Biochemist: The target is a DJ-1/PfpI domain-containing protein from leotiomyceta, possibly just one domain of it. How does this 84-residue minibinder sit against it?

Target: MALPHPTKHYNVAVLVFHGVDILDFTGPIEIFSHVSNNKNPDNPDRIYKITTIGKDATTRAASSLTITTDLLLENALHELEQFDILVVPGGPPSIIMPFLVPESPEMQLVSAFAKLPPKGGPDRR

Starting binder: DEPEPEDLEGDADGAVVVVSYNLKDRDIYLILVDSGAAAPAYARLAELLRSPPRRAIVVFHPDPEYGKKRFEKLAPLLKKALEE

This is the structural model for those sequences.
């Protein structure tokens, strides 16, 4: 008897940066975490795996929330193919507008993600 | 210079303006969500990304006006990158 095919896990990259709005990144993370293969809230088999990506080992969101950054941006550029989703959260304009230029590390990450080859090849058409 | 809605399928659920965008013929969505989004919008986002599996860039900003400006700057950069 063949074993059941393992459920594919999907990787979500969440870009975080100093000054990111708390709900803007935690909201997407919470939504994705609700998707599981089982109905056991004490030990869920989550379909989506969340990785935060940022420039520093810790990131201070908004006013006072500090989180550990899962993956440094400089390393993420070499590992982008693992990710299916990139979340770009918001923040104050003084934080965000400098990221939206081709030279910024953040825009380099976003552009590299967009250039990744299609998932599962071209047969989805 | 707003993106044309040809590839942007808006489904306004009252509490959120969700703009999805299929970049060329790739399985890449560009989705704009503002801070007015409620739990149903986040649940809908999860549904869009679950089946079939796709790549997506989710753009989120608390101020709708600045969110549109970020989207307007980001979308042409992504379109240009995909043409290479």
């Amino acid at each position: 008897m063949a074993l059941p095919h393992p459920t594919k896990h999907y990787n979500v990259a969440v870009l975080v940066f100093h000054g990111v709005d708390i709900l803007d990144f935690t909201g997407p993370i919470e939504i994705f975490s609700h998707v599981s293969n089982n109905k056991n809230p004490d030990n869920p088999d989550r379909i989506y795996k969340i990785t935060t990506i940022g420039k520093d080992a810790t990131t201070r969101a908004a006013s006072s929330l500090t989180i550990t950054t899962d993956l440094l941006l400089e390393n993420a550029l070499h590992e982008l193919e693992q990710f299916d989703i990139l979340v770009v959260p918001g923040g104050p304009p003084s934080i965000i507008m400098p990221f939206l230029v081709p030279e910024s590390p953040e825009m380099q990450l976003v552009s590299a993600f967009a250039k990744l080859p299609p998932k599962g090849g071209p047969d989805r058409r | 210079d707003e993106p044309e809605p040809e590839d942007l399928e808006g489904d306004a659920d009252g509490a959120v303006v969700v703009v999805s965008y299929n970049l060329k013929d790739r399985d890449i969505y560009l989705i704009l969500v503002d801070s007015g989004a409620a739990a149903p919008a986040y649940a809908r986002l999860a549904e869009l990304l679950r089946s079939p599996p796709r790549r997506a860039i989710v753009v989120f900003h608390p101020d709708p006006e600045y969110g549109k400006k970020r989207f307007e700057k980001l979308a042409p950069l992504l379109k240009k990158a995909l043409e290479e």

Structural biologist: The binder's third strand, through Ala56, Val58 and Phe60, pairs backbone to backbone with the target's Asp84–Gly90 stretch. Its first helix covers target Gly27, Pro28, Ile31 and Phe32, while its second runs from target Pro93 to Lys115. Every structure and binding effect here is a computed estimate, not a measurement.

Biochemist: Do Arg54→Asp and Phe60→Ala make a gain-of-binding variant?

Structural biologist: Yes, a gain is predicted, and this becomes the baseline. Loop residue Arg54 only grazes target Asp84 and Arg124, whereas Asp54 makes a backbone hydrogen bond with target Lys119 and may suit the basic surroundings. Ala60 keeps the strand bonds to target Val88 and Gly90, so they need no ring. Either swap could be responsible.

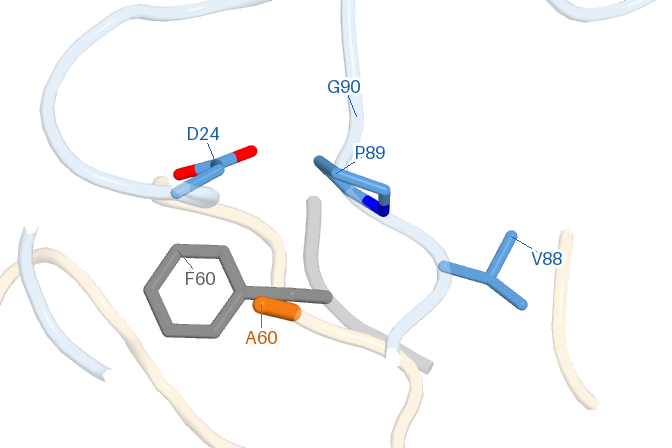
Phe60→Ala beside target Asp24, Val88 and Gly90, with the old side chain gray, the new one orange and target residues blue. These views use one predicted model apiece and draw its polar contacts as dashes; the text counts only contacts that most of the models share.

Biochemist: What is the expected outcome of Tyr42→Ser with Asp54→Glu?

Structural biologist: Probably greatly diminished binding, with no reliable placement of the binder. In the first helix, Tyr42 covers target Gly27, Pro28 and Ile31 and hydrogen-bonds to the backbone of target Leu23. Serine lacks that reach, but Glu54 may contribute too.

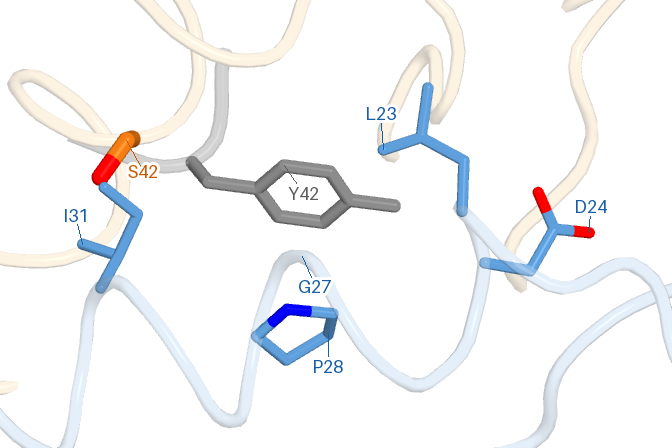
Tyr42→Ser, laid onto the earlier pose, near target Leu23, Gly27, Pro28 and Ile31.

Biochemist: Rank Tyr42→Leu plus Arg50→Tyr against the baseline.

Structural biologist: The baseline is predicted to bind far more strongly, and the variant finds no convincing pose. Leucine is hydrophobic but lacks tyrosine's flat ring and hydroxyl. Arg50, further along that helix, has a backbone bond with target Tyr48, and replacing it may also matter.

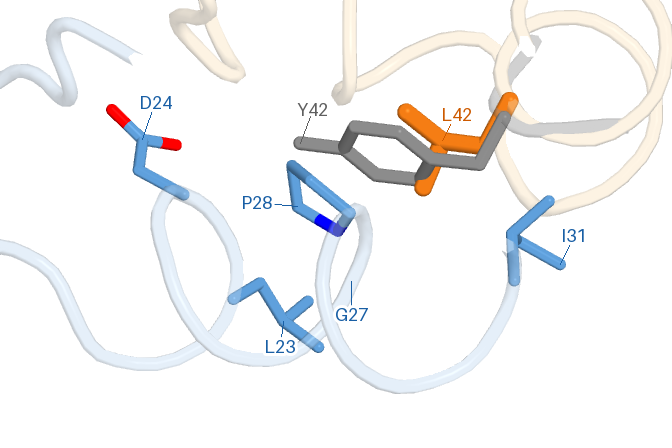
Tyr42→Leu near target Leu23, Gly27, Pro28 and Ile31.

Biochemist: Would Leu49→Gly with Leu78→Ile mature affinity?

Structural biologist: No, predicted affinity erodes severely, leaving the pose uncertain. Leu49 rests against target Phe32 and Ile85; glycine removes that side chain and tends to loosen helices. Leu78, in the second helix, only skims the target, so I suspect Gly49, without proof.

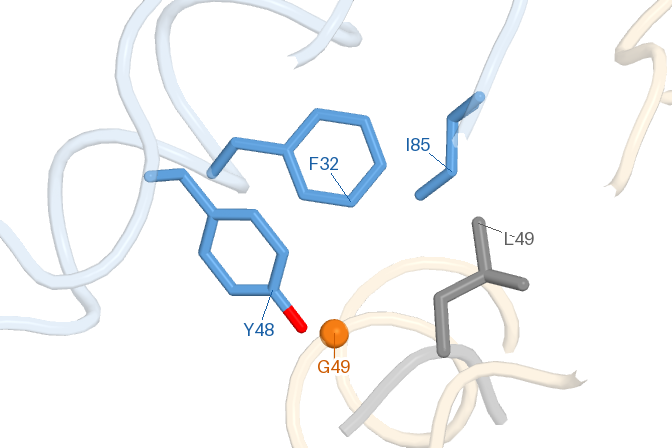
Leu49→Gly near target Phe32, Tyr48 and Ile85.

Biochemist: Identify the impact of Pro62→Lys and Leu74→Ile.

Structural biologist: Predicted binding strength increases, and both are kept. Loop residue Pro62 hardly reaches target Asp21 and Asp24, whereas Lys62 forms a salt bridge with the first and a backbone bond with the second. A positive charge plausibly suits this acidic spot. In the second helix, Ile74 retains target Met107 and adds Val110, so both swaps may help.

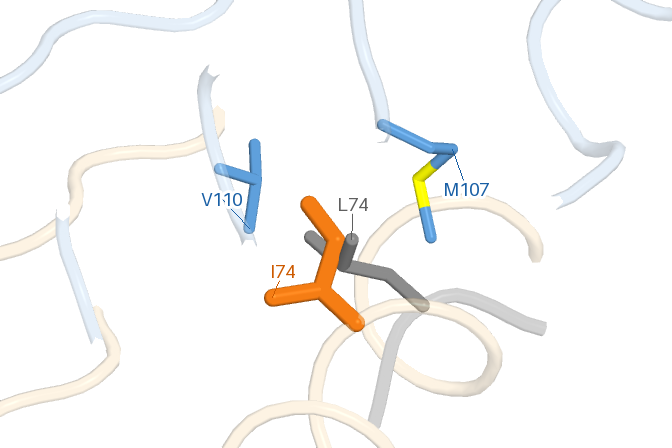
Leu74→Ile beside target Met107 and Val110.

Biochemist: Do Leu45→Tyr and Asp54→Pro do anything to binding?

Structural biologist: Yes, they are predicted to weaken it. Tyr45 extends the first helix's contact from target Phe32 to Pro28 and Ile31, but binder Tyr42 loses Pro28, so the rings may compete. Pro54, like Asp54 in this baseline, scarcely meets the target, though it could strain its loop.

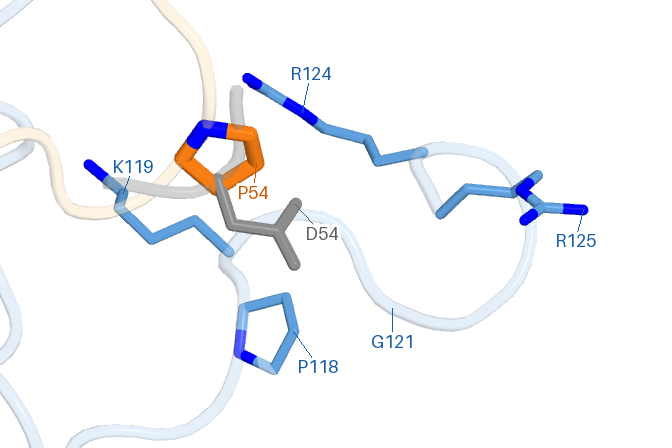
Asp54→Pro near target Pro118, Lys119 and Arg124.

Biochemist: Should Ser35→Gly with Arg55→Met count as a gain of binding?

Structural biologist: No, a loss is predicted. Gly35 gives up serine's hydrogen bond from its loop to target Asp24. On the third strand, Met55 keeps target Phe113 and adds Ala114, but loses Leu116, Lys119 and the hydrogen bond to Pro117's backbone. Those losses may outweigh removing a positive charge beside target Lys119.

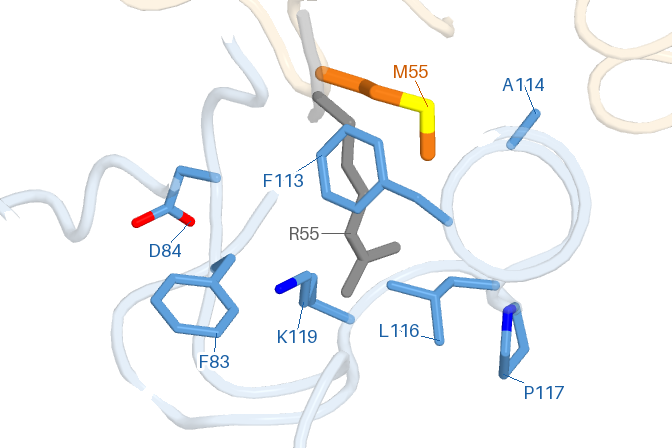
Arg55→Met near target Phe113, Ala114, Pro117 and Lys119.

Biochemist: What should we expect from Arg50→Leu and Val58→Phe?

Structural biologist: Probably much weaker binding, with no dependable pose. Arg50 is now peripheral, but Val58 sits mid-strand, bonded to the backbones of target Leu86 and Val88 and nestled against Val87. A bulky ring could disrupt that pairing, though the swaps aren't separated.

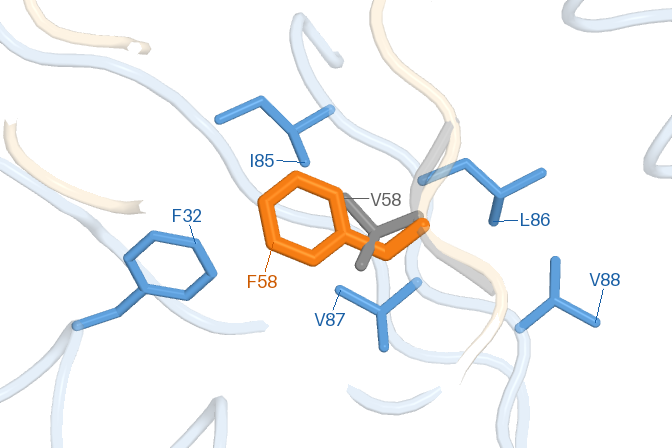
Val58→Phe near target Phe32, Leu86, Val87 and Val88.

Biochemist: Which binds more strongly, the baseline or a variant with Pro52→Leu, Ile74→Thr and Glu84→Ala?

Structural biologist: The baseline, by prediction. In the loops, Leu52 loses proline's contact with target Tyr10, and Ala84 forfeits the salt bridge to target Lys115. The smaller, more polar Thr74 trades target Met107 and Val110 for Leu100. Any of these could be costly.

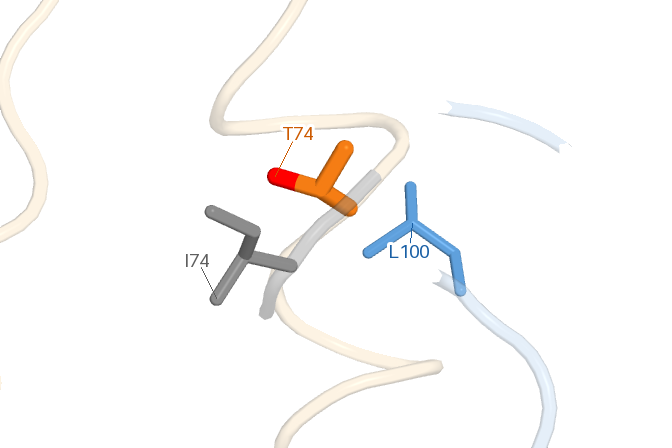
Ile74→Thr near target Leu100, with the old binder laid onto the new pose.

Biochemist: Is His61→Phe an affinity-maturing change?

Structural biologist: No, computed affinity erodes. His61, on the third strand, lies against target Gly90, while Phe61 loses that contact and merely brushes target Asp24. This lone swap suggests that a smaller, polar ring fits better between exposed backbone and an acid.

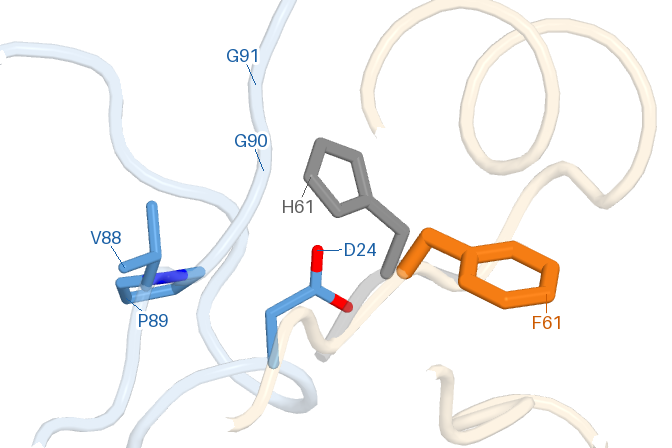
His61→Phe near target Asp24, Gly90 and Gly91.

Biochemist: How do Ser35→Tyr and Asp54→Ser affect binding strength?

Structural biologist: It decreases sharply in the prediction. Residue 35 leaves target Leu23 and Asp24, losing its hydrogen bond, and the tyrosine settles on target Gly27 and Ile31. Binder Ala60 also loses its strand bond to target Gly90, so the ring may be displacing the binder. Ser54 picks up target Pro118, and its share is unclear.

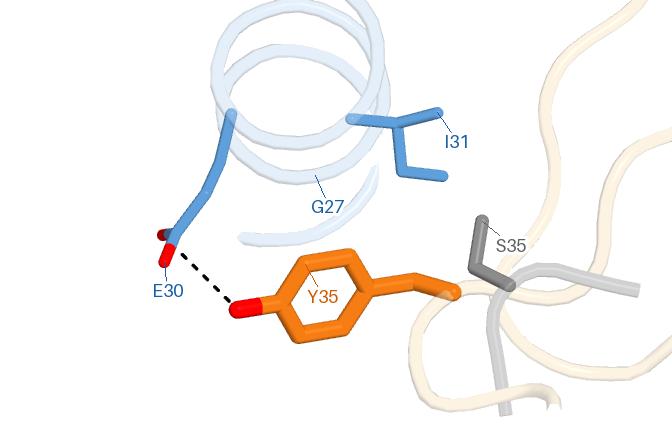
Ser35→Tyr near target Gly27, Glu30 and Ile31, with the old binder laid onto the new pose.

Biochemist: Does Asp25→Val with Ala46→Val change binding at all?

Structural biologist: Yes, the model has it weakening. Val25 largely loses the loop contact that aspartate makes with target Pro118. Val46 reaches target Phe32 and Val35, which alanine only approaches. Perhaps the loop loss dominates, or valine's branching sits poorly in the first helix.

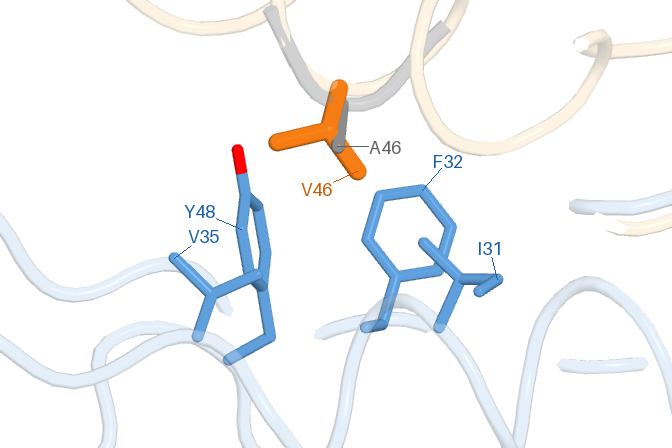
Ala46→Val near target Ile31, Phe32, Val35 and Tyr48.

Biochemist: Is Arg70→Met a gain-of-binding variant?

Structural biologist: Yes, it is predicted to gain, and it joins the baseline. This second-helix residue gives up a salt bridge to target Glu106 and a hydrogen bond to target Pro89's backbone. Methionine keeps target Ile96 and Leu100 and adds Gly90, while binder His61 gains a bond to target Gly91's backbone. An uncharged chain seems to suit this largely nonpolar site, where burying arginine may cost more than its bonds repay.

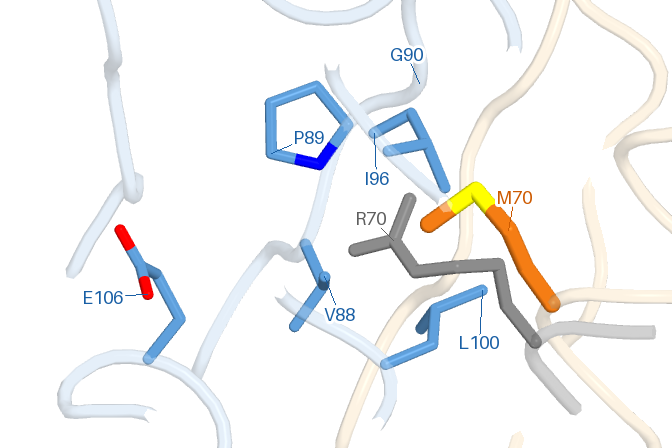
Arg70→Met near target Gly90, Ile96, Leu100 and Glu106.

Biochemist: What is the likely outcome of Ile28→Leu with Tyr42→Ser?

Structural biologist: Probably diminished binding. On the second strand, Leu28 preserves the contact with target Ala114. Ser42 keeps target Ile31 but loses Gly27, and binder His61 loses its bond to target Gly91. The missing ring is my suspect, although a pose survives here, so Ser42 need not abolish docking.

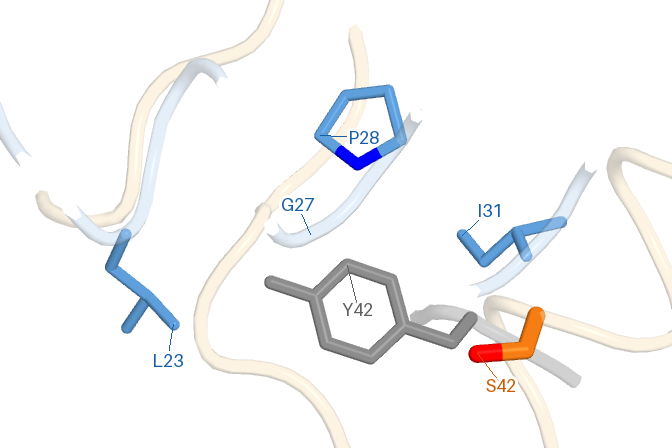
Tyr42→Ser near target Gly27, Pro28 and Ile31.

Biochemist: Rank Asp54→Gln plus Arg55→Leu against the baseline.

Structural biologist: The baseline appears stronger in the model. Gln54 adds target Pro118 but loses the backbone bond with target Lys119. Leu55 retains target Phe113 and Leu116 yet, like methionine, cannot hydrogen-bond to the Pro117 backbone. Arginine's polar tip seems useful, though neither replacement comes alone.

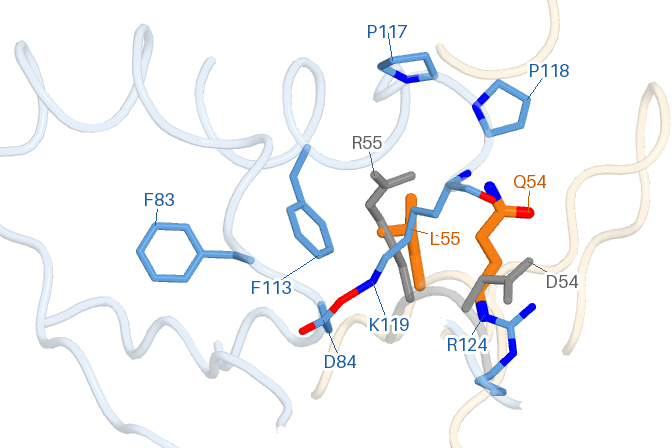
Arg55→Leu and Asp54→Gln near target Phe113, Pro117, Pro118 and Lys119.

Biochemist: Would Ala46→Leu, Glu47→Ser and Arg50→Gln mature affinity?

Structural biologist: Yes, predicted affinity rises, and all three carry forward. Ala46 just grazes target Ile31, whereas Leu46 engages target Ile31, Phe32 and Val35. Leucine favors helices and reaches further than valine. Binder residues 47 and 50 make no lasting contact before or after, so Leu46 is the likeliest cause, though indirect effects remain possible.

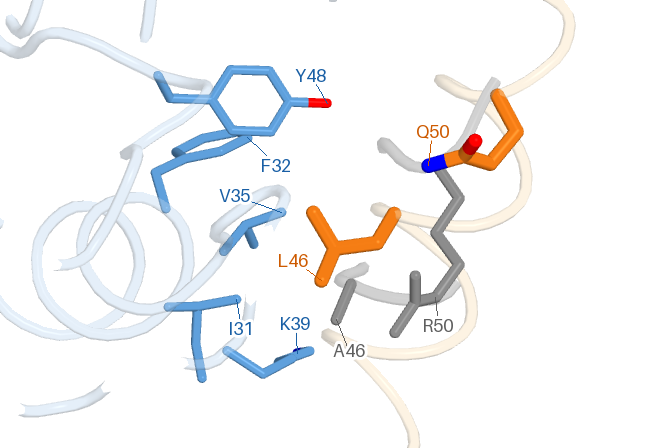
Ala46→Leu and Arg50→Gln near target Ile31, Phe32, Val35 and Tyr48.

Biochemist: What impact do Asp25→Leu, Arg26→Tyr and Leu46→Ala have?

Structural biologist: Predicted binding strength falls steeply. Leu25 loses target Pro118. On the second strand, Tyr26 loses arginine's contact with target Lys115, including a hydrogen bond to its backbone. Ala46 withdraws from the hydrophobic patch around target Phe32. The losses probably add up, but can't be apportioned.

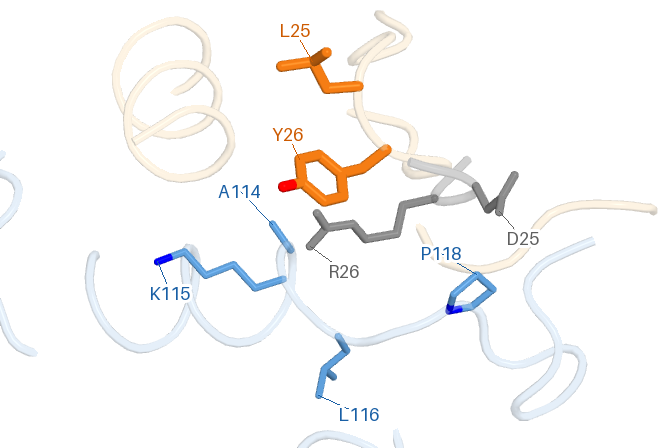
Arg26→Tyr and Asp25→Leu near target Ala114, Lys115, Leu116 and Pro118.

Biochemist: Which design comes out best overall?

Structural biologist: The one carrying Ala46→Leu, Glu47→Ser, Arg50→Gln, Arg54→Asp, Phe60→Ala, Pro62→Lys, Arg70→Met and Leu74→Ile. It is predicted to bind far better than the start, with a confidently modelled interface.

Its sequence: DEPEPEDLEGDADGAVVVVSYNLKDRDIYLILVDSGAAAPAYARLLSLLQSPPDRAIVVAHKDPEYGKKMFEKIAPLLKKALEE

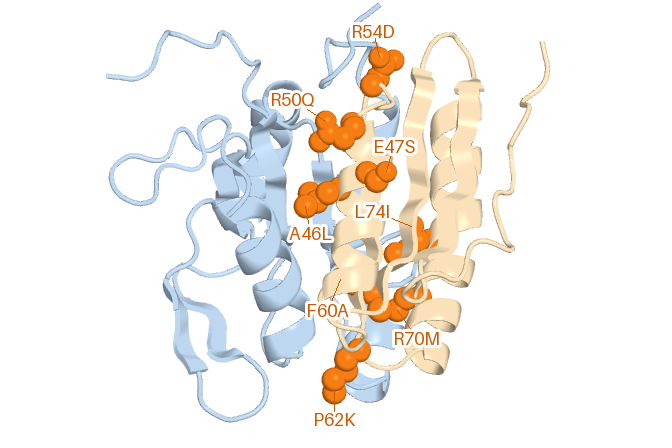
The whole final complex, with the target pale blue, the binder pale orange and side chains that differ from the start as orange spheres.

Biochemist: So what does this target want from a binder?

Structural biologist: The predictions favor a strand paired with target Asp84–Gly90 through binder Ala56, Val58 and Ala60, with compact side chains, flanked by two hydrophobic helix faces. One uses Tyr42's ring and leucines 45, 46 and 49 to cover the patch around target Ile31 and Phe32. The other sets Met70, Ile74 and Leu77 along target Ile96, Leu100 and Met107.

At the edges they favor specific polar partners. Binder Ser35, His61 and Lys62 serve target Asp21 and Asp24. Binder Arg26 and Arg55 bond to the backbone of target Lys115 and Pro117, Glu84 pairs with target Lys115, and aspartates 25 and 54 sit by the target's Pro118–Lys119 loop.

They argue against bulky rings at binder positions 35, 58 and 61, shrinking 42, 46 or 49, arginine at 70, and purely hydrophobic chains at 25 or 55. Only the preferences at 61 and 70 rest on single swaps; the rest are inferred from contacts and combined changes.